# Swapping residues in a minibinder against FliL

The target is the flagellar protein FliL from Alteriqipengyuania halimionae.

Target sequence: MAAYLMGGDHAGSDTDGEHGDTSGEGTDVALVAVEPLLVNLRTNDGQARFLKLRILLAAESPDDVETIETKLPLIIDRYQPFLRELRPEDLAGSAAVYRLKEELILRAADAVGKGVVADVLIQDLIQQ

Starting binder: SNRRIKRSDIKAFLMEKLGASPEYLERVFEKNGIKDEVTFEEAKKFLEKFNFSLDDFLRYLAQ

The two are predicted to dock like this:
């Protein structure tokens, strides 16, 4: 009887060295934590303002986690040109989260292929 | 207790707290066997996959 290895152990790769915050035991929810991103916002008034962005990359399947983790530097690199152009007014309003998510999903797909990152979950979106 | 938690309430909660897309959540619900109504225990286990406690969710519903 092979009851010991019912799939939960394969998610163990998230516990080694990365800031993995995955809590799911099943193969059906696989989240890759990203180090908080601090982004300088473009301003017209000369004041330094920045955005603290904390996200989780939701893998389409547990099999995609390794690809996401391995290529995480590329994914973040593809985010930077978009993030550098953000202004405080781009973050105003209740729809800002959805607009941000759409762009981050698109850039993740550009980095790792479609069907790998299923969603981008926003844990924190704080202007400082 | 006889009380059940609606799948739609879990969906609204995760959309609000994480910005999760409805399409992603529907696929996750299907893969995890989350039906239209679930027990408190089933909801608790599912929410823990997203690093939320059942209390976090219940406070959201009470607002």
């Amino acid at each position: 009887m092979a009851a010991y290895l019912m799939g939960g152990d394969h998610a163990g790769s998230d516990t080694d060295g990365e800031h993995g915050d995955t809590s799911g035991e099943g193969t059906d929810v696989a989240l890759v934590a990203v180090e908080p991103l601090l982004v300088n916002l473009r301003t017209n008034d000369g004041q330094a303002r920045f955005l603290k962005l904390r996200i989780l990359l939701a893998a389409e399947s547990p099999d995609d986690v390794e690809t996401i983790e391995t290529k995480l530097p590329l994914i973040i690199d593809r985010y930077q040109p978009f993030l550098r152009e953000l202004r405080p007014e781009d973050l105003a309003g209740s729809a800002a989260v959805y607009r941000l998510k759409e762009e981050l999903i698109l850039r993740a797909a550009d980095a790792v292929g479609k069907g790998v990152v299923a969603d981008v979950l926003i844990q924190d979106l704080i202007q400082q | 207790s006889n009380r059940r938690i609606k799948r739609s309430d879990i969906k609204a909660f995760l959309m609000e707290k994480l910005g999760a897309s409805p399409e992603y959540l529907e696929r996750v619900f299907e893969k995890n066997g989350i039906k239209d109504e679930v027990t408190f225990e089933e909801a608790k286990k599912f929410l823990e996959k997203f690093n939320f406690s059942l209390d976090d969710f219940l406070r959201y519903l009470a607002q």

None of these binders has been made or assayed, so every structure and binding effect is a prediction.

## Design 1: K31F/E48V

With K31F/E48V, predicted binding is much weaker than for the starting binder, which remains the incumbent. Lys31, in the binder's second helix, lies against target Asp28 and holds target Glu60 by a salt bridge and a hydrogen bond to its backbone. Phenylalanine can make neither bond, and the variant has no reliable pose. Binder Glu48 has no lasting contact to lose, so K31F is the likelier cause.

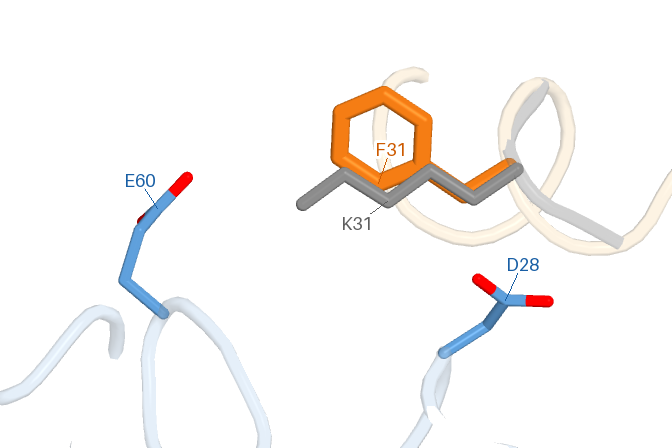
K31F, overlaid on the earlier pose, with the old side chain gray, the new one orange and target Asp28 and Glu60 blue. The close-ups each come from a single predicted structure, whose polar contacts are dashed; only those that persist from model to model count as bonds in the text.

## Design 2: K44R

K44R leaves predicted binding essentially unchanged, and the incumbent stays. The swap preserves a positive charge in the binder's third helix, where neither side chain steadily engages the target.

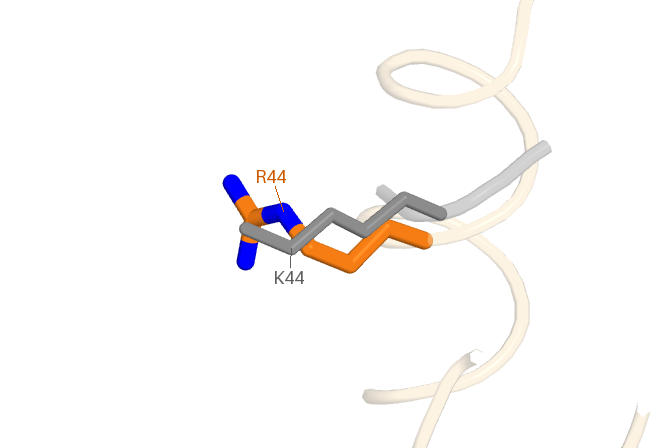
K44R, with no target residue near enough to draw.

## Design 3: G19K/S21R/F50M

G19K/S21R/F50M is expected to be a much weaker binder and is dropped. In the incumbent, loop residues Gly19 and Ser21 hydrogen-bond through their backbones to target Lys101 and Asp119, respectively, while Phe50 in the third helix covers target Val29 and Leu121. The variant cannot be placed with confidence. New positive charges near target Lys101 may be repelled, or the aromatic ring may be missed, but these effects cannot be separated.

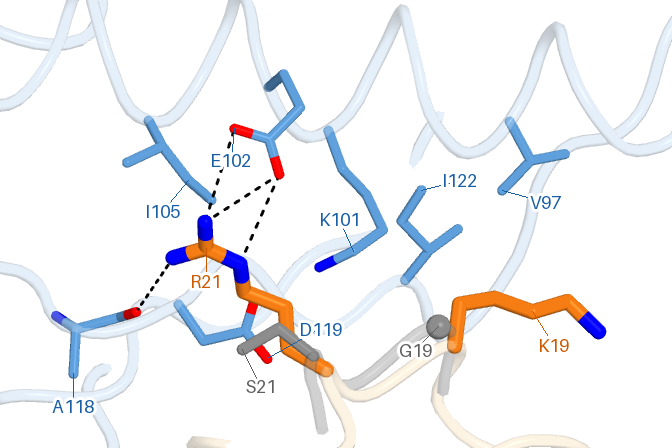
G19K and S21R among target residues including Lys101, Glu102 and Asp119.

## Design 4: L18I/Y24N/R27K

For L18I/Y24N/R27K, the predicted effect is strongly negative, so the incumbent stands. Leu18, in its first helix, nestles against target Leu121 and Gln123 and shares a backbone hydrogen bond with target Ile122. In its second helix, Tyr24 rests on target Ala58, Ala118 and Asp119, and Arg27 forms a salt bridge with target Glu60. The swaps move a branch point, remove a ring and shorten a charged side chain. No convincing complex results, and any of them could be responsible.

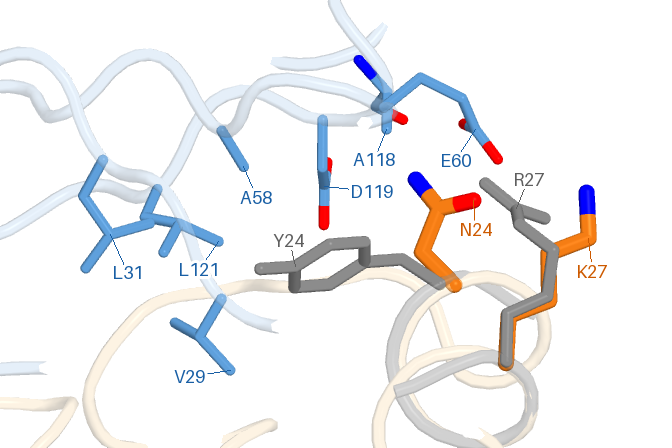
Y24N and R27K, overlaid on the earlier pose, near target Ala58, Glu60, Ala118 and Asp119.

## Design 5: L18F

L18F alone makes predicted binding much weaker and is rejected. Binder Leu18 fits against the target strand from Leu121 to Gln123, whereas phenylalanine yields no dependable binding mode. Both are hydrophobic, which suggests that shape matters here: a rigid ring may keep the two backbones from pairing.

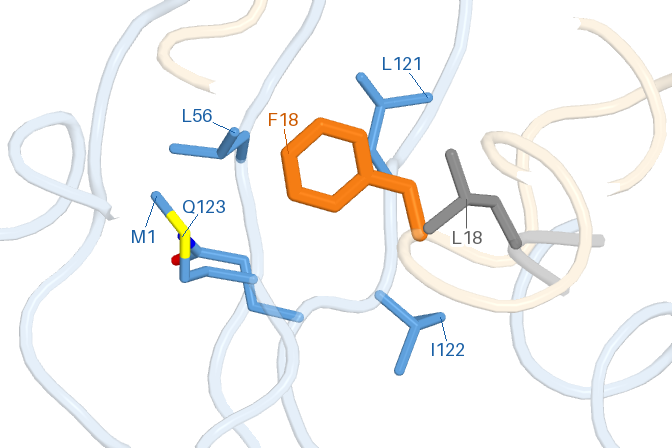
L18F beside target Leu56, Leu121, Ile122 and Gln123.

## Design 6: E48D/N51Q

E48D/N51Q is expected to be a stronger binder and becomes the incumbent. Asn51, in a binder loop, has no consistent partner, but Gln51 hydrogen-bonds to target Gln123. Glutamine carries the same amide on a chain one carbon longer, which plausibly supplies the reach. Binder position 48 makes no steady contact before or after, though a contribution from it cannot be excluded.

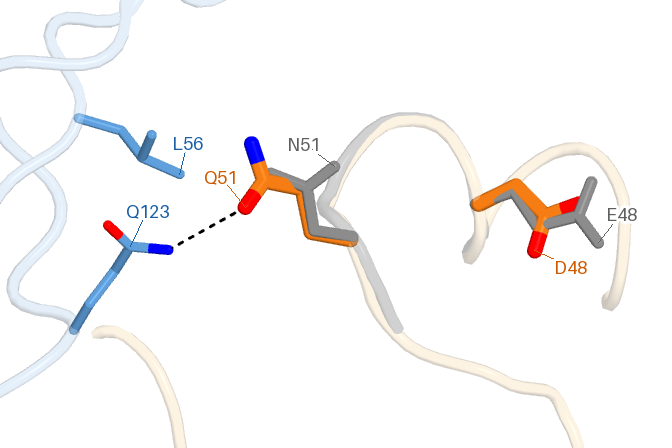
E48D/N51Q, with the old binder overlaid on the new pose, and target Leu56 and Gln123.

## Design 7: N32Y

N32Y has a strongly negative predicted effect and is not kept. Asn32, in the binder's second helix, only grazes target Asp28 and Val29, while tyrosine settles against Asp28. However, binder Lys31 loses its hydrogen bond to the backbone of target Glu60, and binder Tyr24 trades target Ala118 for Leu121. Making room for the ring appears to disturb more valuable contacts nearby.

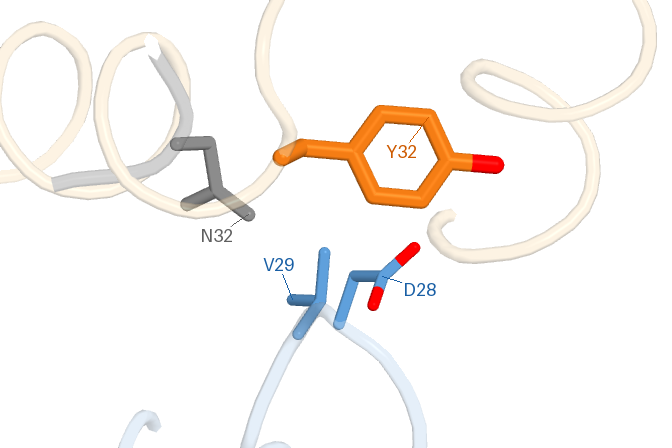
N32Y next to target Asp28 and Val29.

## Design 8: K49A

With K49A, predicted binding is stronger, and the swap joins E48D/N51Q in the incumbent. Lys49, in the binder's third helix, touches target Thr27 and Val29. Alanine keeps only the Val29 contact, but binder Asn32 now meets target Thr27 and hydrogen-bonds to the backbone of target Asp28. Trimming a long, flexible side chain may let this target loop lie more snugly against the binder.

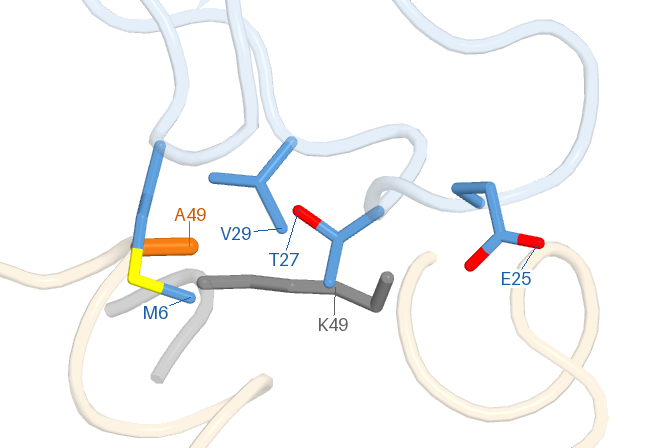
K49A with target Glu25, Thr27 and Val29.

## Design 9: K31R

K31R is expected to be a weaker binder, so the incumbent keeps its lysine. Arginine retains the charge but gives up both bonds to target Glu60, instead hydrogen-bonding to the backbone of target Asp28 and touching target Pro62. The binder shifts: its Tyr24 leaves target Ala118, its Tyr24 and Val28 engage target Val29, and its Phe46 reaches target Thr27. These additions apparently do not repay the loss of the original fit.

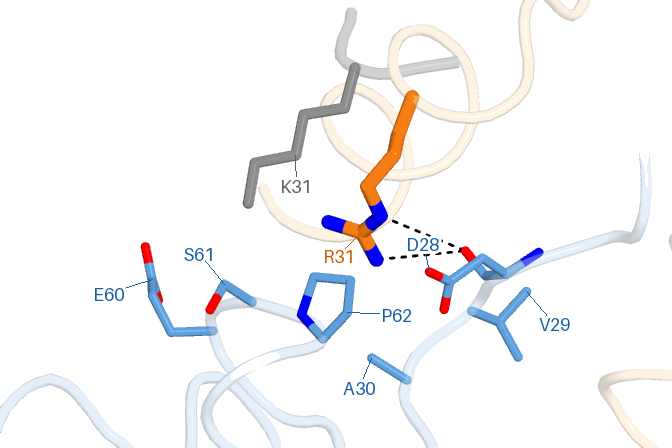
K31R among target Asp28, Glu60 and Pro62.

## Design 10: S21T/R27Y/K31M

S21T/R27Y/K31M gives much weaker predicted binding and is discarded. Binder Arg27 and Lys31 both form salt bridges with target Glu60, which neutral tyrosine and methionine cannot do. Threonine also adds a branch where the binder's backbone bonds to target Asp119. No trustworthy pose emerges, and the lost charges are a plausible but unproven reason.

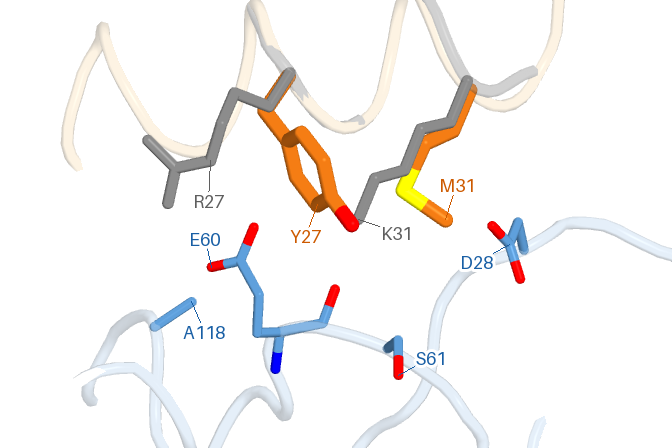
R27Y and K31M, overlaid on the earlier pose, near target Asp28, Glu60 and Ala118.

## Design 11: E30D

For E30D, the predicted effect is about neutral, and the incumbent holds. Although this second-helix position adjoins binder Lys31, neither acid keeps up a contact with the target, so its length probably matters little.

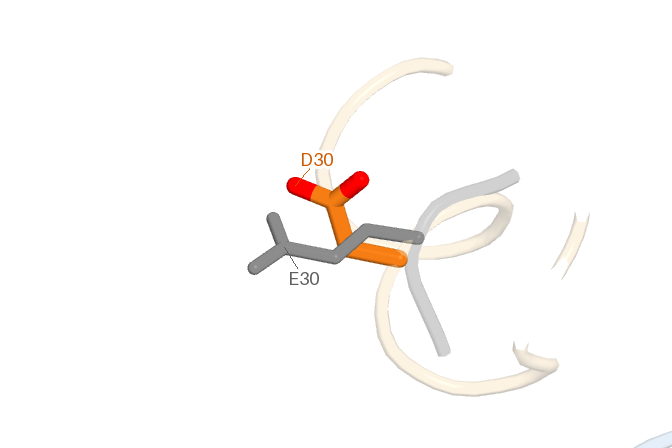
E30D, with no target residue within drawing distance.

## Design 12: K45R

K45R is expected to bind about as well as the incumbent and is not adopted. Lys45, in the binder's third helix, merely brushes target Glu25 and Thr27, while arginine lies along Glu25 and forms a salt bridge. The contacts alone do not explain the lack of gain, though an exposed charge pair often earns little because water competes for both partners.

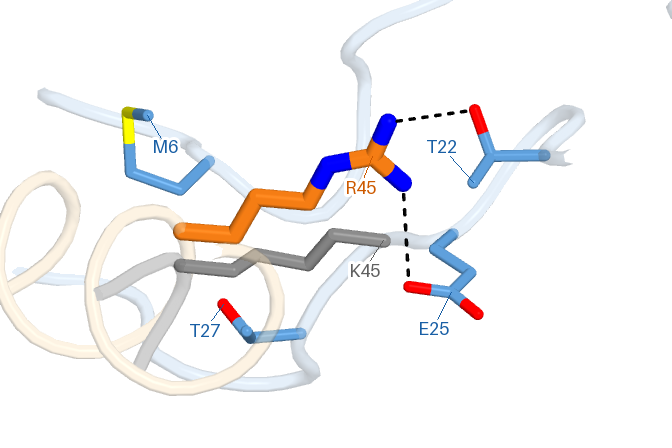
K45R near target Thr22, Glu25 and Thr27.

## Design 13: A20S/R27Y/Q51E

With A20S/R27Y/Q51E, predicted binding is much weaker, and the incumbent is retained. Tyrosine removes the charge that binder Arg27 offers target Glu60, and glutamate replaces the amide that binder Gln51 offers target Gln123. Serine adds polarity where binder Ala20 skims target Asp119 and Leu121. The variant's placement is uncertain, and no single swap can be blamed.

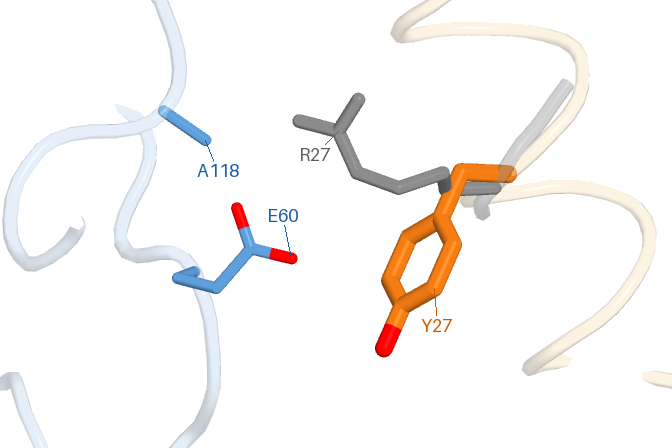
R27Y, overlaid on the earlier pose, with target Glu60 and Ala118.

## Design 14: K31R/F46E

K31R/F46E has a large negative predicted effect and is set aside. The pose shifts, although this time binder Arg31 keeps both bonds to target Glu60 and adds a salt bridge to target Asp28. In the binder's third helix, Phe46 leans on target Val29, whereas glutamate touches target Thr27 instead. K31R alone costs less, so F46E probably adds harm by replacing a hydrophobic ring with a negative charge beside an acidic target loop.

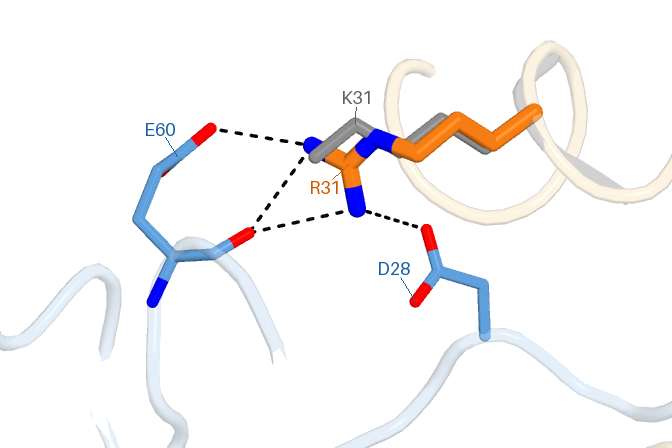
K31R, with the old binder overlaid on the new pose, beside target Asp28 and Glu60.

## Design 15: L18E

L18E is expected to be a far weaker binder and goes no further. Binder Leu18 presents a nonpolar surface to target Leu121, and with glutamate no credible pose is found. Burying a charge there is probably costly. Together with L18F, this suggests that the site selects for both shape and hydrophobicity.

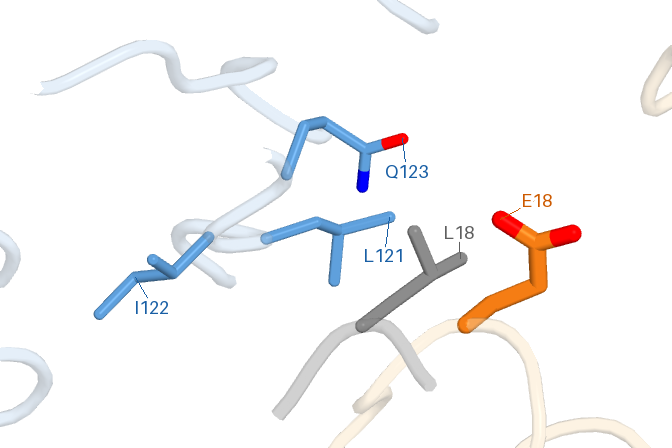
L18E with target Leu121, Ile122 and Gln123.

## Design 16: K6R/G19F/E41A

K6R/G19F/E41A makes predicted binding stronger, and all three swaps enter the incumbent. Binder Phe19 keeps glycine's backbone hydrogen bond to target Lys101 and spreads its ring over target Val97, Tyr98, Lys101 and Ile122. Binder positions 6 and 41 have no stable target contact in either version. Covering this largely hydrophobic patch is thus the likeliest source of the gain, although G19F is never tried alone.

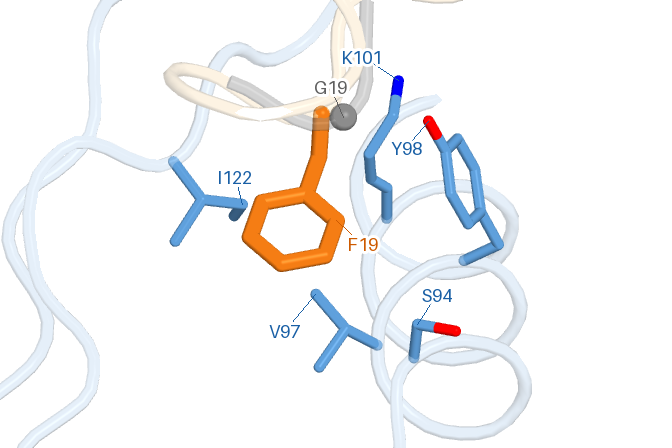
G19F among target Val97, Tyr98, Lys101 and Ile122.

## The final design

The best design carries K6R/G19F/E41A/E48D/K49A/N51Q. Its predicted binding is much stronger than the starting binder's, and its interface is modelled with confidence.

Final sequence: SNRRIRRSDIKAFLMEKLFASPEYLERVFEKNGIKDEVTFAEAKKFLDAFQFSLDDFLRYLAQ

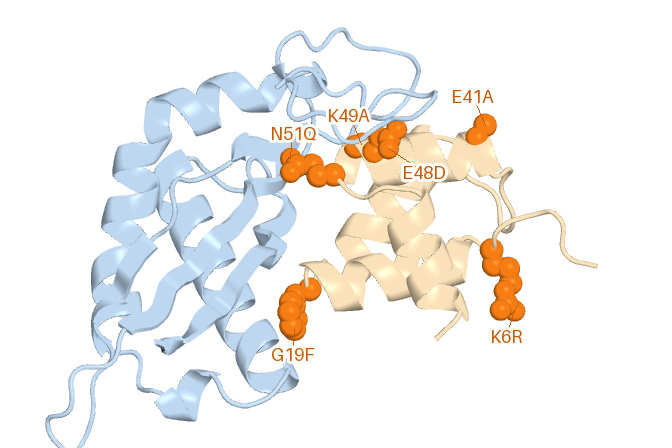
The final complex, with the target pale blue, the binder pale orange and side chains that differ from the start as orange spheres.

## What FliL wants from a binder

The predictions favor a hydrophobic anchor with backbone hydrogen bonds around it. Binder Leu18 pairs with the target strand at Ile122, binder Phe19 covers the patch around target Val97 and Tyr98, and the backbone of binder Ser21 holds target Asp119. Further aromatic residues extend the surface: binder Tyr24 on target Ala58 and Ala118, and binder Phe46 and Phe50 on target Val29.

They also favor positive charge facing target Glu60, with arginine at binder position 27 and lysine at 31. Beside the target loop from Thr27 to Val29, compact binder residues such as Asn32 and Ala49 fare best. Binder Gln51 arrives with a predicted gain, but its hydrogen bond is not among the final contacts, so its role is less certain.

The predictions argue against a ring or an acid at binder position 18, tyrosine at 32 and arginine at 31. Less directly, since the evidence comes from combined swaps, they discourage an acid at 46, neutral residues at 27 and 31, and added positive charge at 19 and 21.